Biochemist: The target is the FeS cluster biogenesis domain-containing protein from an Archaeoglobales archaeon.

Target sequence: MLISEKAVEYLRENSIKEIRLSLFFDCSIKIKIELRKETSGQGIDFGGINVIADEDTLLFLEGLVIDVDLSNGGLIFRPE

Starting antibody Fv, numbered sequentially along each chain: VH: EVQLQESGPSLVKPSQTLSLTCSVTGDSVADNNWSWIRKFPGNKLEYMGYIEDDGSTTYHPSLKSRISITRDTSKNQYYLQLNSVTTEDTATYYCARYGGDYWGQGTSVTVSS VL: DIVLTQSPATLSVTPGDSVSLSCRASQSVEDLLHWYQQKSHESPRLLIKYADNRMSGIPSRFSGSGSGTDFTLSINSVETEDFGMYFCQQSYRGRYTFGGGTKLEIK

The two are predicted to dock like this:
């Protein structure tokens, strides 16, 4: 899993220090994103953003990149 | 509406420290990231650095040995200190919100004997 | 450092003309390229963020395009208030640099 440079910059502009990623089921497997202005320090660092996800979530996200779509105002997932 | 205003001396002697203040209204210095940028004679812009909402700083590598950006959240201000100035530091200095959507008016600083 | 090269240095036009301003990066900055306008005696004003995202309040005659190393700011039907300096700026990996600027002036 990678975070694009655009997403890192977008998160920094919004003072976000940590992203928490988890899976949930709602007719299909979907990803929950939680943004925090403080960091636990226990995750994986991507350009100054702490990412917390369990192993199953990281496996599900393999080959995807966290990016930004400013026309929709938020974070998205894209294939590498 | 977010407004930024630079203040400080317009003339500084070589080898002294340049100290500038940015006063912020319409937003909280404690809740955002804040930058200093300067424009040299000849319209060349240089991004000097920024301070984050947690107080951490990032500086342009060429300035890292002599720059300091600090803040006072109780006054809603942040500051630039540039040590050991030379005539090459003569510029217009701007404070700006990180990301570049709000800028101060700029303050002209001349470094001269 | 990533060097941003803007061309032309000066562009002389008549109001109503459409123009394109170029910014080239010495290495890929992906789409982390931003455009500013600075009129005489004013502060820089952010026009376009992330190559093609026009900021709120910026007239629709301004548009941005490009990615990687080659970027363009387009102004369709230049108005008299558009004359001034235009700068590109990159934010790739926290090493921010500006281009040398393009002066848009009345012919």
């Amino acid at each position: 899993m990678l975070i694009s440079e655009k997403a890192v910059e977008y998160l920094r502009e919004n003072s976000i220090k940590e992203i928490r990623l988890s899976l949930f089921f709602d007719c299909s497997i979907k990803i929950k994103i939680e943004l925090r202005k403080e960091t636990s320090g226990q995750g994986i660092d991507f350009g100054g953003i702490n990412v917390i996800a369990d192993e199953d979530t990281l496996l599900f996200l393999e080959g995807l990149v966290i990016d930004v779509d400013l026309s929709n105002g938020g974070l998205i997932f894209r294939p590498e | 509406e977010v407004q930024l205003q630079e203040s400080g001396p317009s003339l500084v002697k070589p080898s002294q420290t340049l100290s500038l203040t940015c006063s912020v209204t319409g937003d909280s210095v404690a809740d955002n990231n804040w930058s200093w940028i300067r424009k040299f004679p000849g319209n060349k812009l240089e991004y000097m650095g920024y301070i984050e909402d947690d107080g951490s700083t990032t500086y342009h590598p060429s300035l890292k040995s002599r720059i300091s950006i600090t803040r006072d959240t109780s006054k809603n201000q942040y500051y630039l200190q540039l040590n050991s100035v030379t005539t090459e530091d003569t510029a217009t200095y701007y404070c700006a919100r990180y990301g570049g959507d709000y800028w101060g008016q700029g303050t002209s600083v001349t470094v001269s004997s | 450092d990533i060097v941003l090269t803007q061309s032309p240095a000066t562009l002389s036009v008549t109001p109503g003309d459409s123009v394109s301003l170029s910014c080239r990066a010495s290495q890929s900055v992906e789409d982390l390229l931003h455009w500013y306008q600075q009129k005489s005696h004013e502060s820089p004003r952010l026009l376009i963020k992330y190559a093609d995202n026009r900021m709120s309040g910026i007239p629709s005659r301004f548009s941005g395009s490009g990615s990687g190393t080659d970027f363009t700011l387009s102004i369709n039907s230049v108005e008299t208030e558009d004359f001034g300096m235009y700068f590109c700026q990159q934010s790739y990996r926290g090493r921010y640099t500006f281009g040398g600027g393009t002066k848009l002036e009345i012919k």

Structural biologist: All the structures and binding outcomes here are computed, not measured.

Biochemist: With H: and L: marking the heavy and light chains, and target residues unprefixed, the first candidate is L:Y92F. This CDR-L3 tyrosine rests against the helical E5. Could the edit weaken the interaction?

Structural biologist: Unlikely; predicted binding stays similar, so the starting design remains the running best. Phenylalanine still touches E5, suggesting the hydroxyl is dispensable. Elsewhere, H:D54 loses its salt bridge to K17.

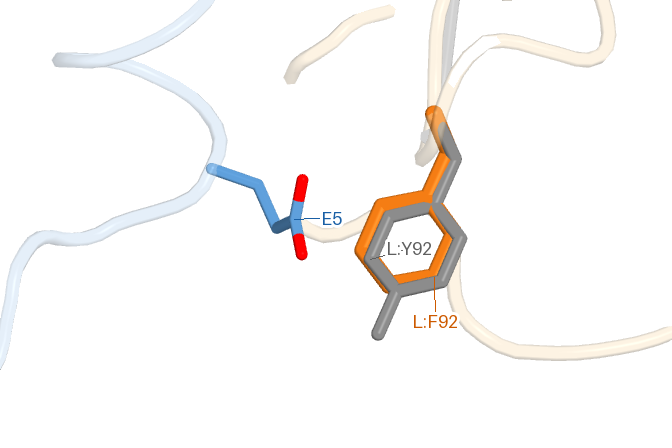
L:Y92F beside E5, with the old side chain gray, the new one orange and target residues blue. Dashes in these pictures mark polar contacts in a single prediction; the description keeps to bonds found in a majority of the models.

Biochemist: L:S91, also in CDR-L3, lies against E9. Does L:S91F give the target a stronger partner?

Structural biologist: No, an equivalent one in the model. The ring also meets E9, while H:Y50 gains a hydrogen bond to R12 and L:E30 loses touch with E5. Those changes may offset each other.

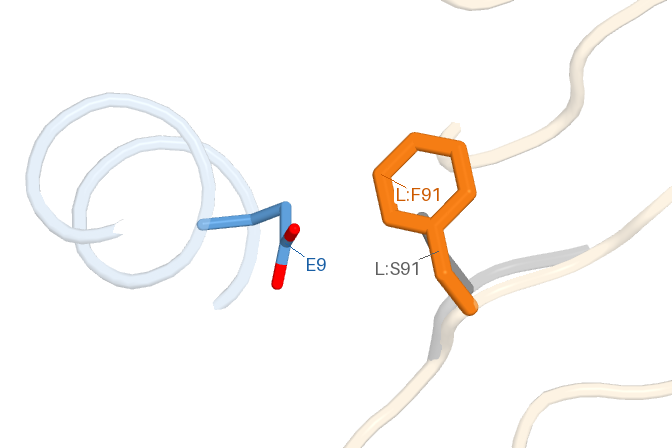
L:S91F beside E9.

Biochemist: H:D53 in CDR-H2 forms a salt bridge with K17, on a strand. Might H:D53S be expected to bind more poorly?

Structural biologist: No; it should bind better, and it becomes the running best. Serine only grazes S15, K17 and K37, and L:Y50 loses contact with E9. The contacts don't explain the gain, though with H:E52 and H:D54 adjacent, removing the aspartate may ease crowding of negative charge.

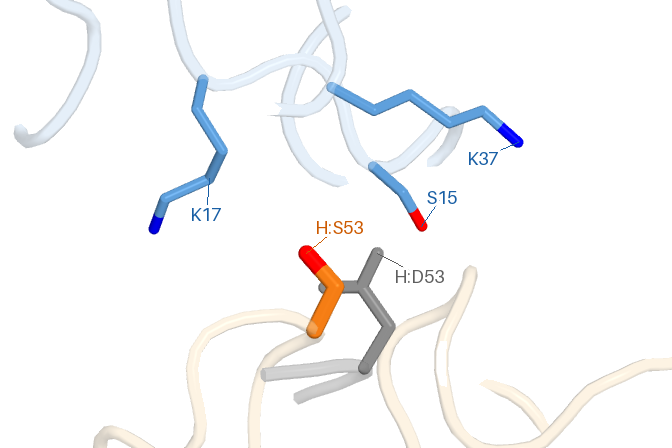
H:D53S with S15, K17 and K37.

Biochemist: Would H:S53A, replacing that lightly touching serine, be worth keeping?

Structural biologist: Not especially; predicted binding barely changes. Alanine makes no lasting target contact, so the earlier gain probably owes more to losing aspartate than to adding a hydroxyl.

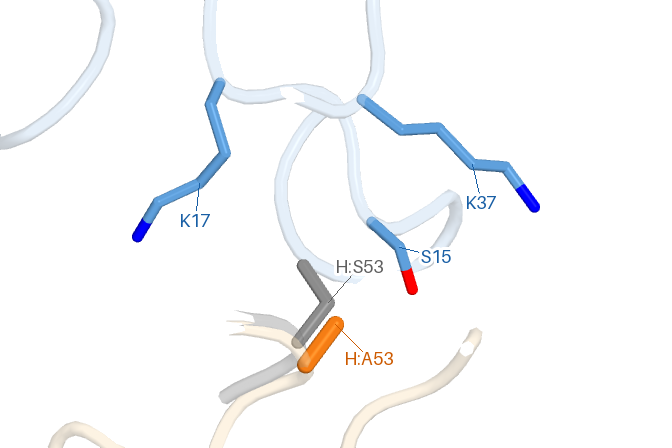
H:S53A with S15, K17 and K37.

Biochemist: Its neighbor H:E52 also pairs with K17. Could H:E52W weaken the interaction?

Structural biologist: Yes, the prediction is weaker binding. Tryptophan lies against R12, which H:Y50 stops touching. That swap apparently cannot repay the lost salt bridge.

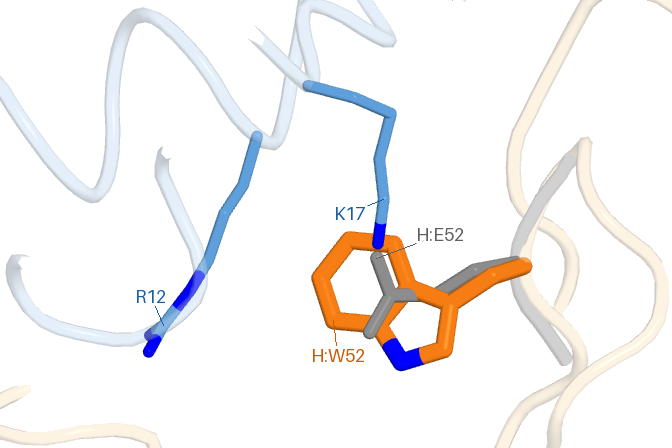
H:E52W with R12 and K17.

Biochemist: L:R93 in CDR-L3 leans on E5 and forms a salt bridge with it. Does L:R93I make a stronger partner than the running best?

Structural biologist: No, a weaker one is predicted. Isoleucine keeps the contact but cannot pair with the carboxylate, so the charge seems to matter.

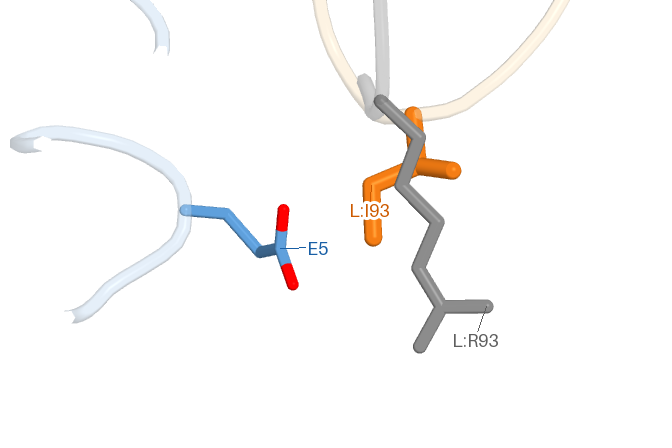
L:R93I beside E5.

Biochemist: L:Y50 in CDR-L2 touches K6 and L70 and hydrogen-bonds to E13. Might L:Y50W bind more poorly?

Structural biologist: No; computed binding is similar. Tryptophan gives up the hydrogen bond but spreads across K6, Y10, V68 and L70, and the broader packing plausibly compensates. We keep tyrosine.

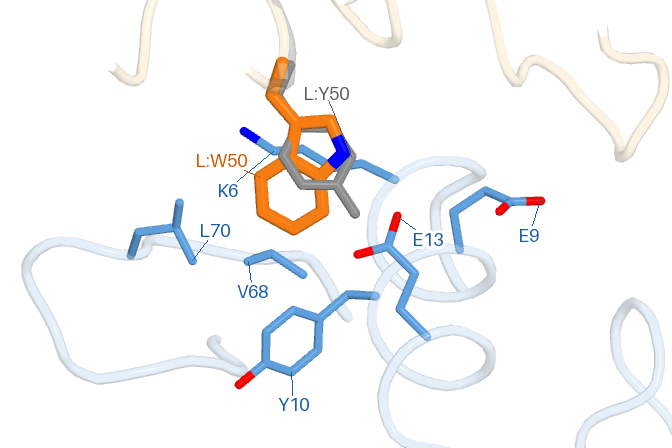
L:Y50W with K6, E9, Y10, E13, V68 and L70.

Biochemist: Nearby, L:N53 sits against L70, in a target loop. Would L:N53Y be worth keeping?

Structural biologist: Yes, predicted binding improves, and the edit joins H:D53S in the running best. The partner is still L70, but an aromatic ring probably covers a greasy leucine better than a small polar amide does.

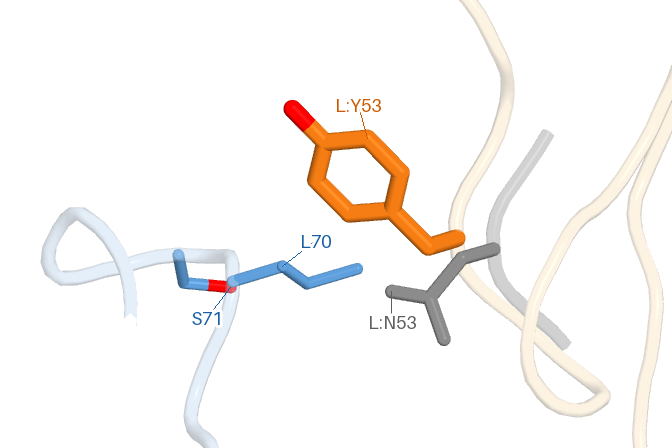
L:N53Y with L70 and S71.

Biochemist: Back at H:S53, which brushes S15, K17 and K37, could H:S53Q weaken the interaction?

Structural biologist: Unlikely; it should stay similar. Glutamine rests on S15 and hydrogen-bonds to the backbones of S15 and K37. Those bonds may only repay the cost of displacing water and fixing a flexible side chain, and serine stays.

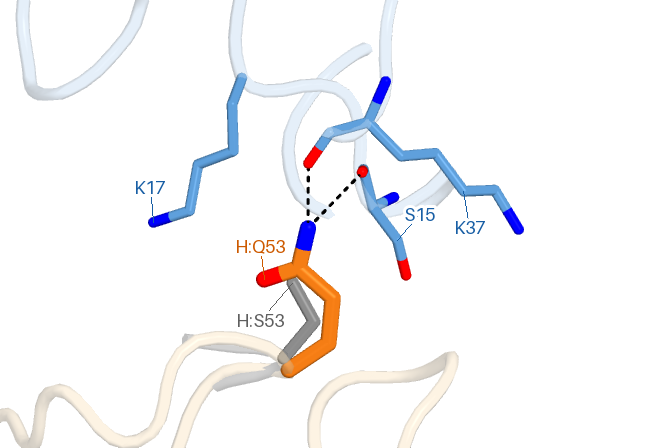
H:S53Q with S15, K17 and K37.

Biochemist: L:Y92 still lies against E5. Does L:Y92F give a stronger partner on this background?

Structural biologist: No, the model gives an equivalent one. Phenylalanine again preserves the E5 contact.

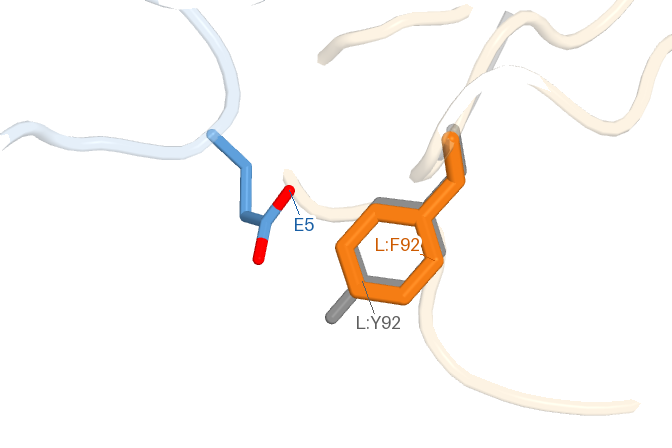
L:Y92F next to E5.

Biochemist: H:N32 in CDR-H1 hydrogen-bonds to the loop residue S15. Might H:N32K bind more poorly?

Structural biologist: No; binding is expected to be similar. Lysine hardly reaches S15, which suggests that this hydrogen bond contributes little.

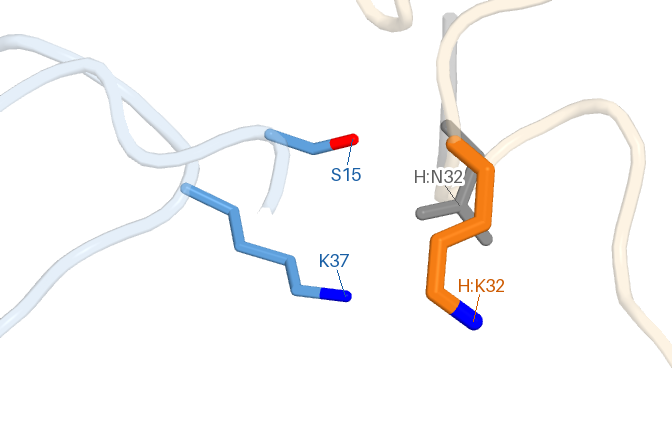
H:N32K with S15 and K37.

Biochemist: L:Y96 in CDR-L3 hydrogen-bonds to E9. Would L:Y96N be worth adopting?

Structural biologist: Yes, modelled binding improves, making this the running best. Asparagine has no persistent target contact, but L:S91 gains a hydrogen bond to E9. Removing the bulky ring may let the glutamate settle against that serine.

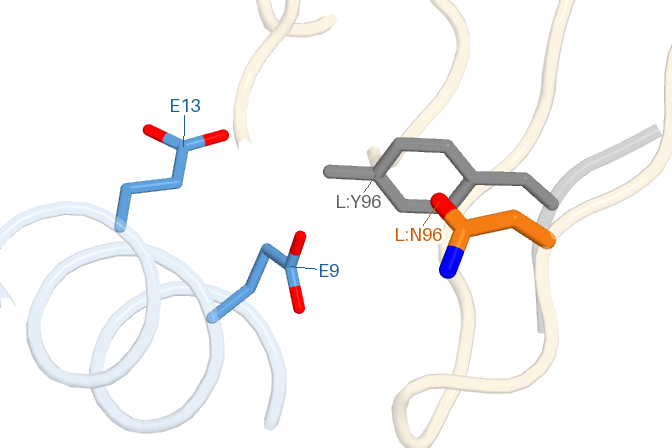
L:Y96N with E9 and E13.

Biochemist: H:E52 retains its salt bridge to K17. Could H:E52L weaken the interaction?

Structural biologist: Yes, it likely does. Leucine lies against R12, and H:D31 loses its backbone hydrogen bond to K37. Two different hydrophobic replacements now lower predicted binding, pointing to a need for the acid.

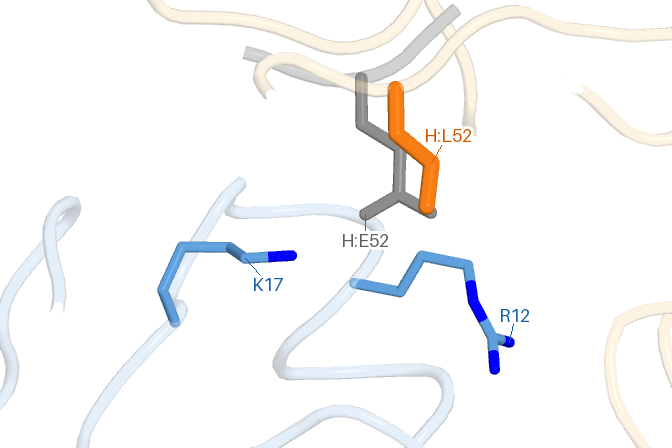
H:E52L with R12 and K17.

Biochemist: L:Y50 still contacts K6, L70 and E13. Does L:Y50R give the target a stronger partner?

Structural biologist: No, a far weaker one is predicted. The model finds no reliable placement for this candidate, so its contacts are unknown. Since tryptophan is tolerated, I suspect the site favors an aromatic ring, and a positive charge near K6 may be unwelcome.

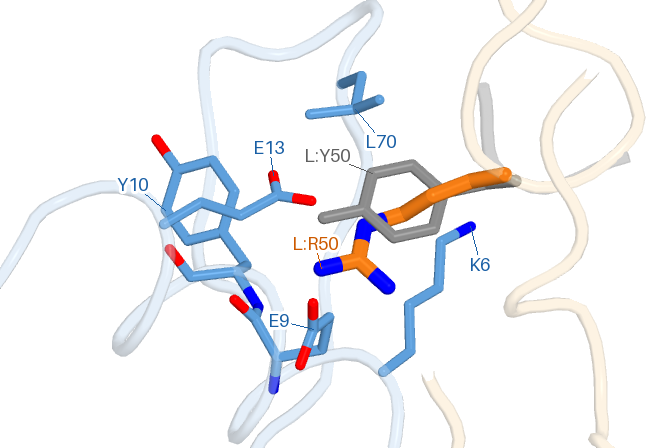
L:Y50R overlaid on the running best's pose, with K6, E9, Y10, E13 and L70.

Biochemist: With L:Y96N in place and L:Y92 still against E5, might L:Y92F bind more poorly?

Structural biologist: No; predicted binding is again similar. Either ring seems to serve against E5, and tyrosine stays.

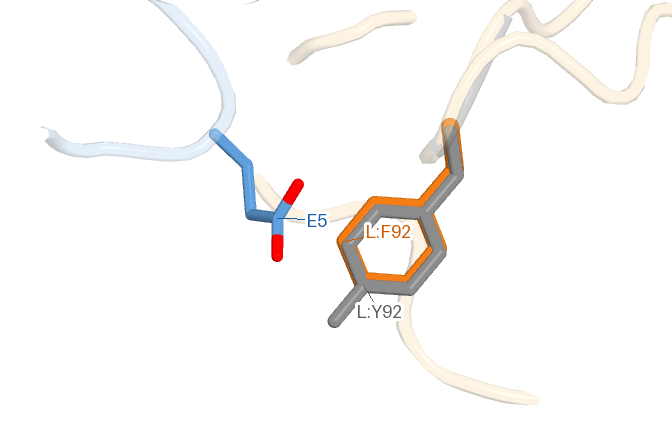
L:Y92F alongside E5.

Biochemist: H:N33 in CDR-H1 hydrogen-bonds to the backbone of R12 and, through its own backbone, to S15. Would H:N33H be worth keeping?

Structural biologist: No, computed binding declines sharply. Histidine keeps the R12 bond and presses against that residue, but the S15 bond disappears, as do the H:D31 bond to K37 and the H:Y50 contact with R12. The larger ring probably disturbs a closely fitted loop.

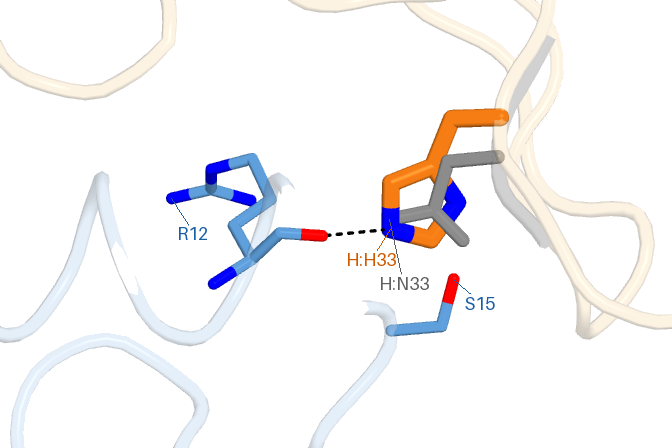
H:N33H with R12 and S15.

Biochemist: L:D31 in CDR-L1 sits against K6 and forms a salt bridge with it. Could L:D31Q weaken the interaction?

Structural biologist: Unlikely; it should stay similar, and we keep aspartate. Glutamine only skims K6, so this bridge appears expendable, perhaps because water competes for it.

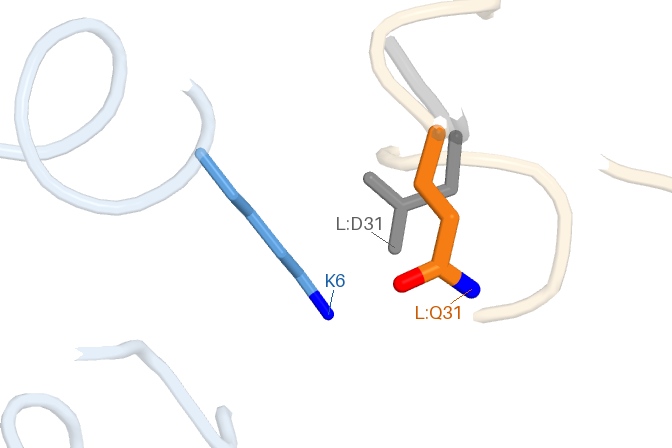
L:D31Q beside K6.

Biochemist: Which design is best overall?

Structural biologist: The one carrying H:D53S, L:N53Y and L:Y96N. Its modelled interface is confident, and it is predicted to bind far better than the start.

Final sequence: VH: EVQLQESGPSLVKPSQTLSLTCSVTGDSVADNNWSWIRKFPGNKLEYMGYIESDGSTTYHPSLKSRISITRDTSKNQYYLQLNSVTTEDTATYYCARYGGDYWGQGTSVTVSS VL: DIVLTQSPATLSVTPGDSVSLSCRASQSVEDLLHWYQQKSHESPRLLIKYADYRMSGIPSRFSGSGSGTDFTLSINSVETEDFGMYFCQQSYRGRNTFGGGTKLEIK

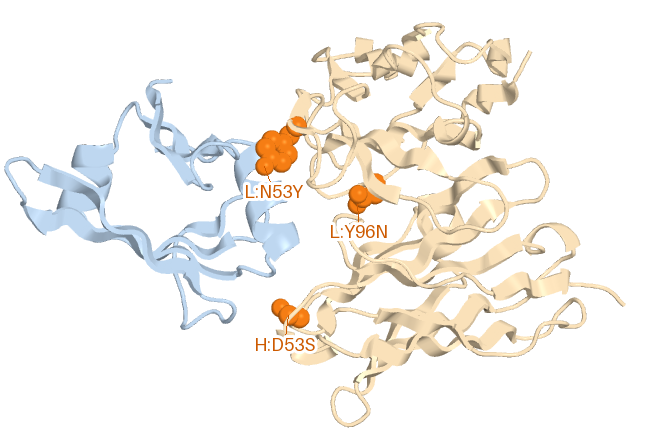
The final complex, with the target pale blue, the binder pale orange and side chains that differ from the start as orange spheres.

Biochemist: What does this target want from a binder?

Structural biologist: The modelled interface centers on the helical face of E5, K6, E9, R12 and E13, flanked by K17 and L70. The predictions favor a positive charge at L:R93 for E5, an acid at H:E52 for K17, and a compact asparagine at H:N33 for the R12 backbone. They favor aromatic rings at L:Y50 and L:Y53 around L70, and the smaller L:N96, with L:S91 bonding to E9. H:Y98 against E9, R12 and E13, and L:K49 paired with E13, also form part of the interface, though no edit tests them.

Salt bridges differ in value: the one to K6 seems optional, and H:53 does better with a neutral residue than with aspartate. The predictions argue against hydrophobic replacements for H:E52 or L:R93, and most strongly against arginine in place of L:Y50 or histidine in place of H:N33.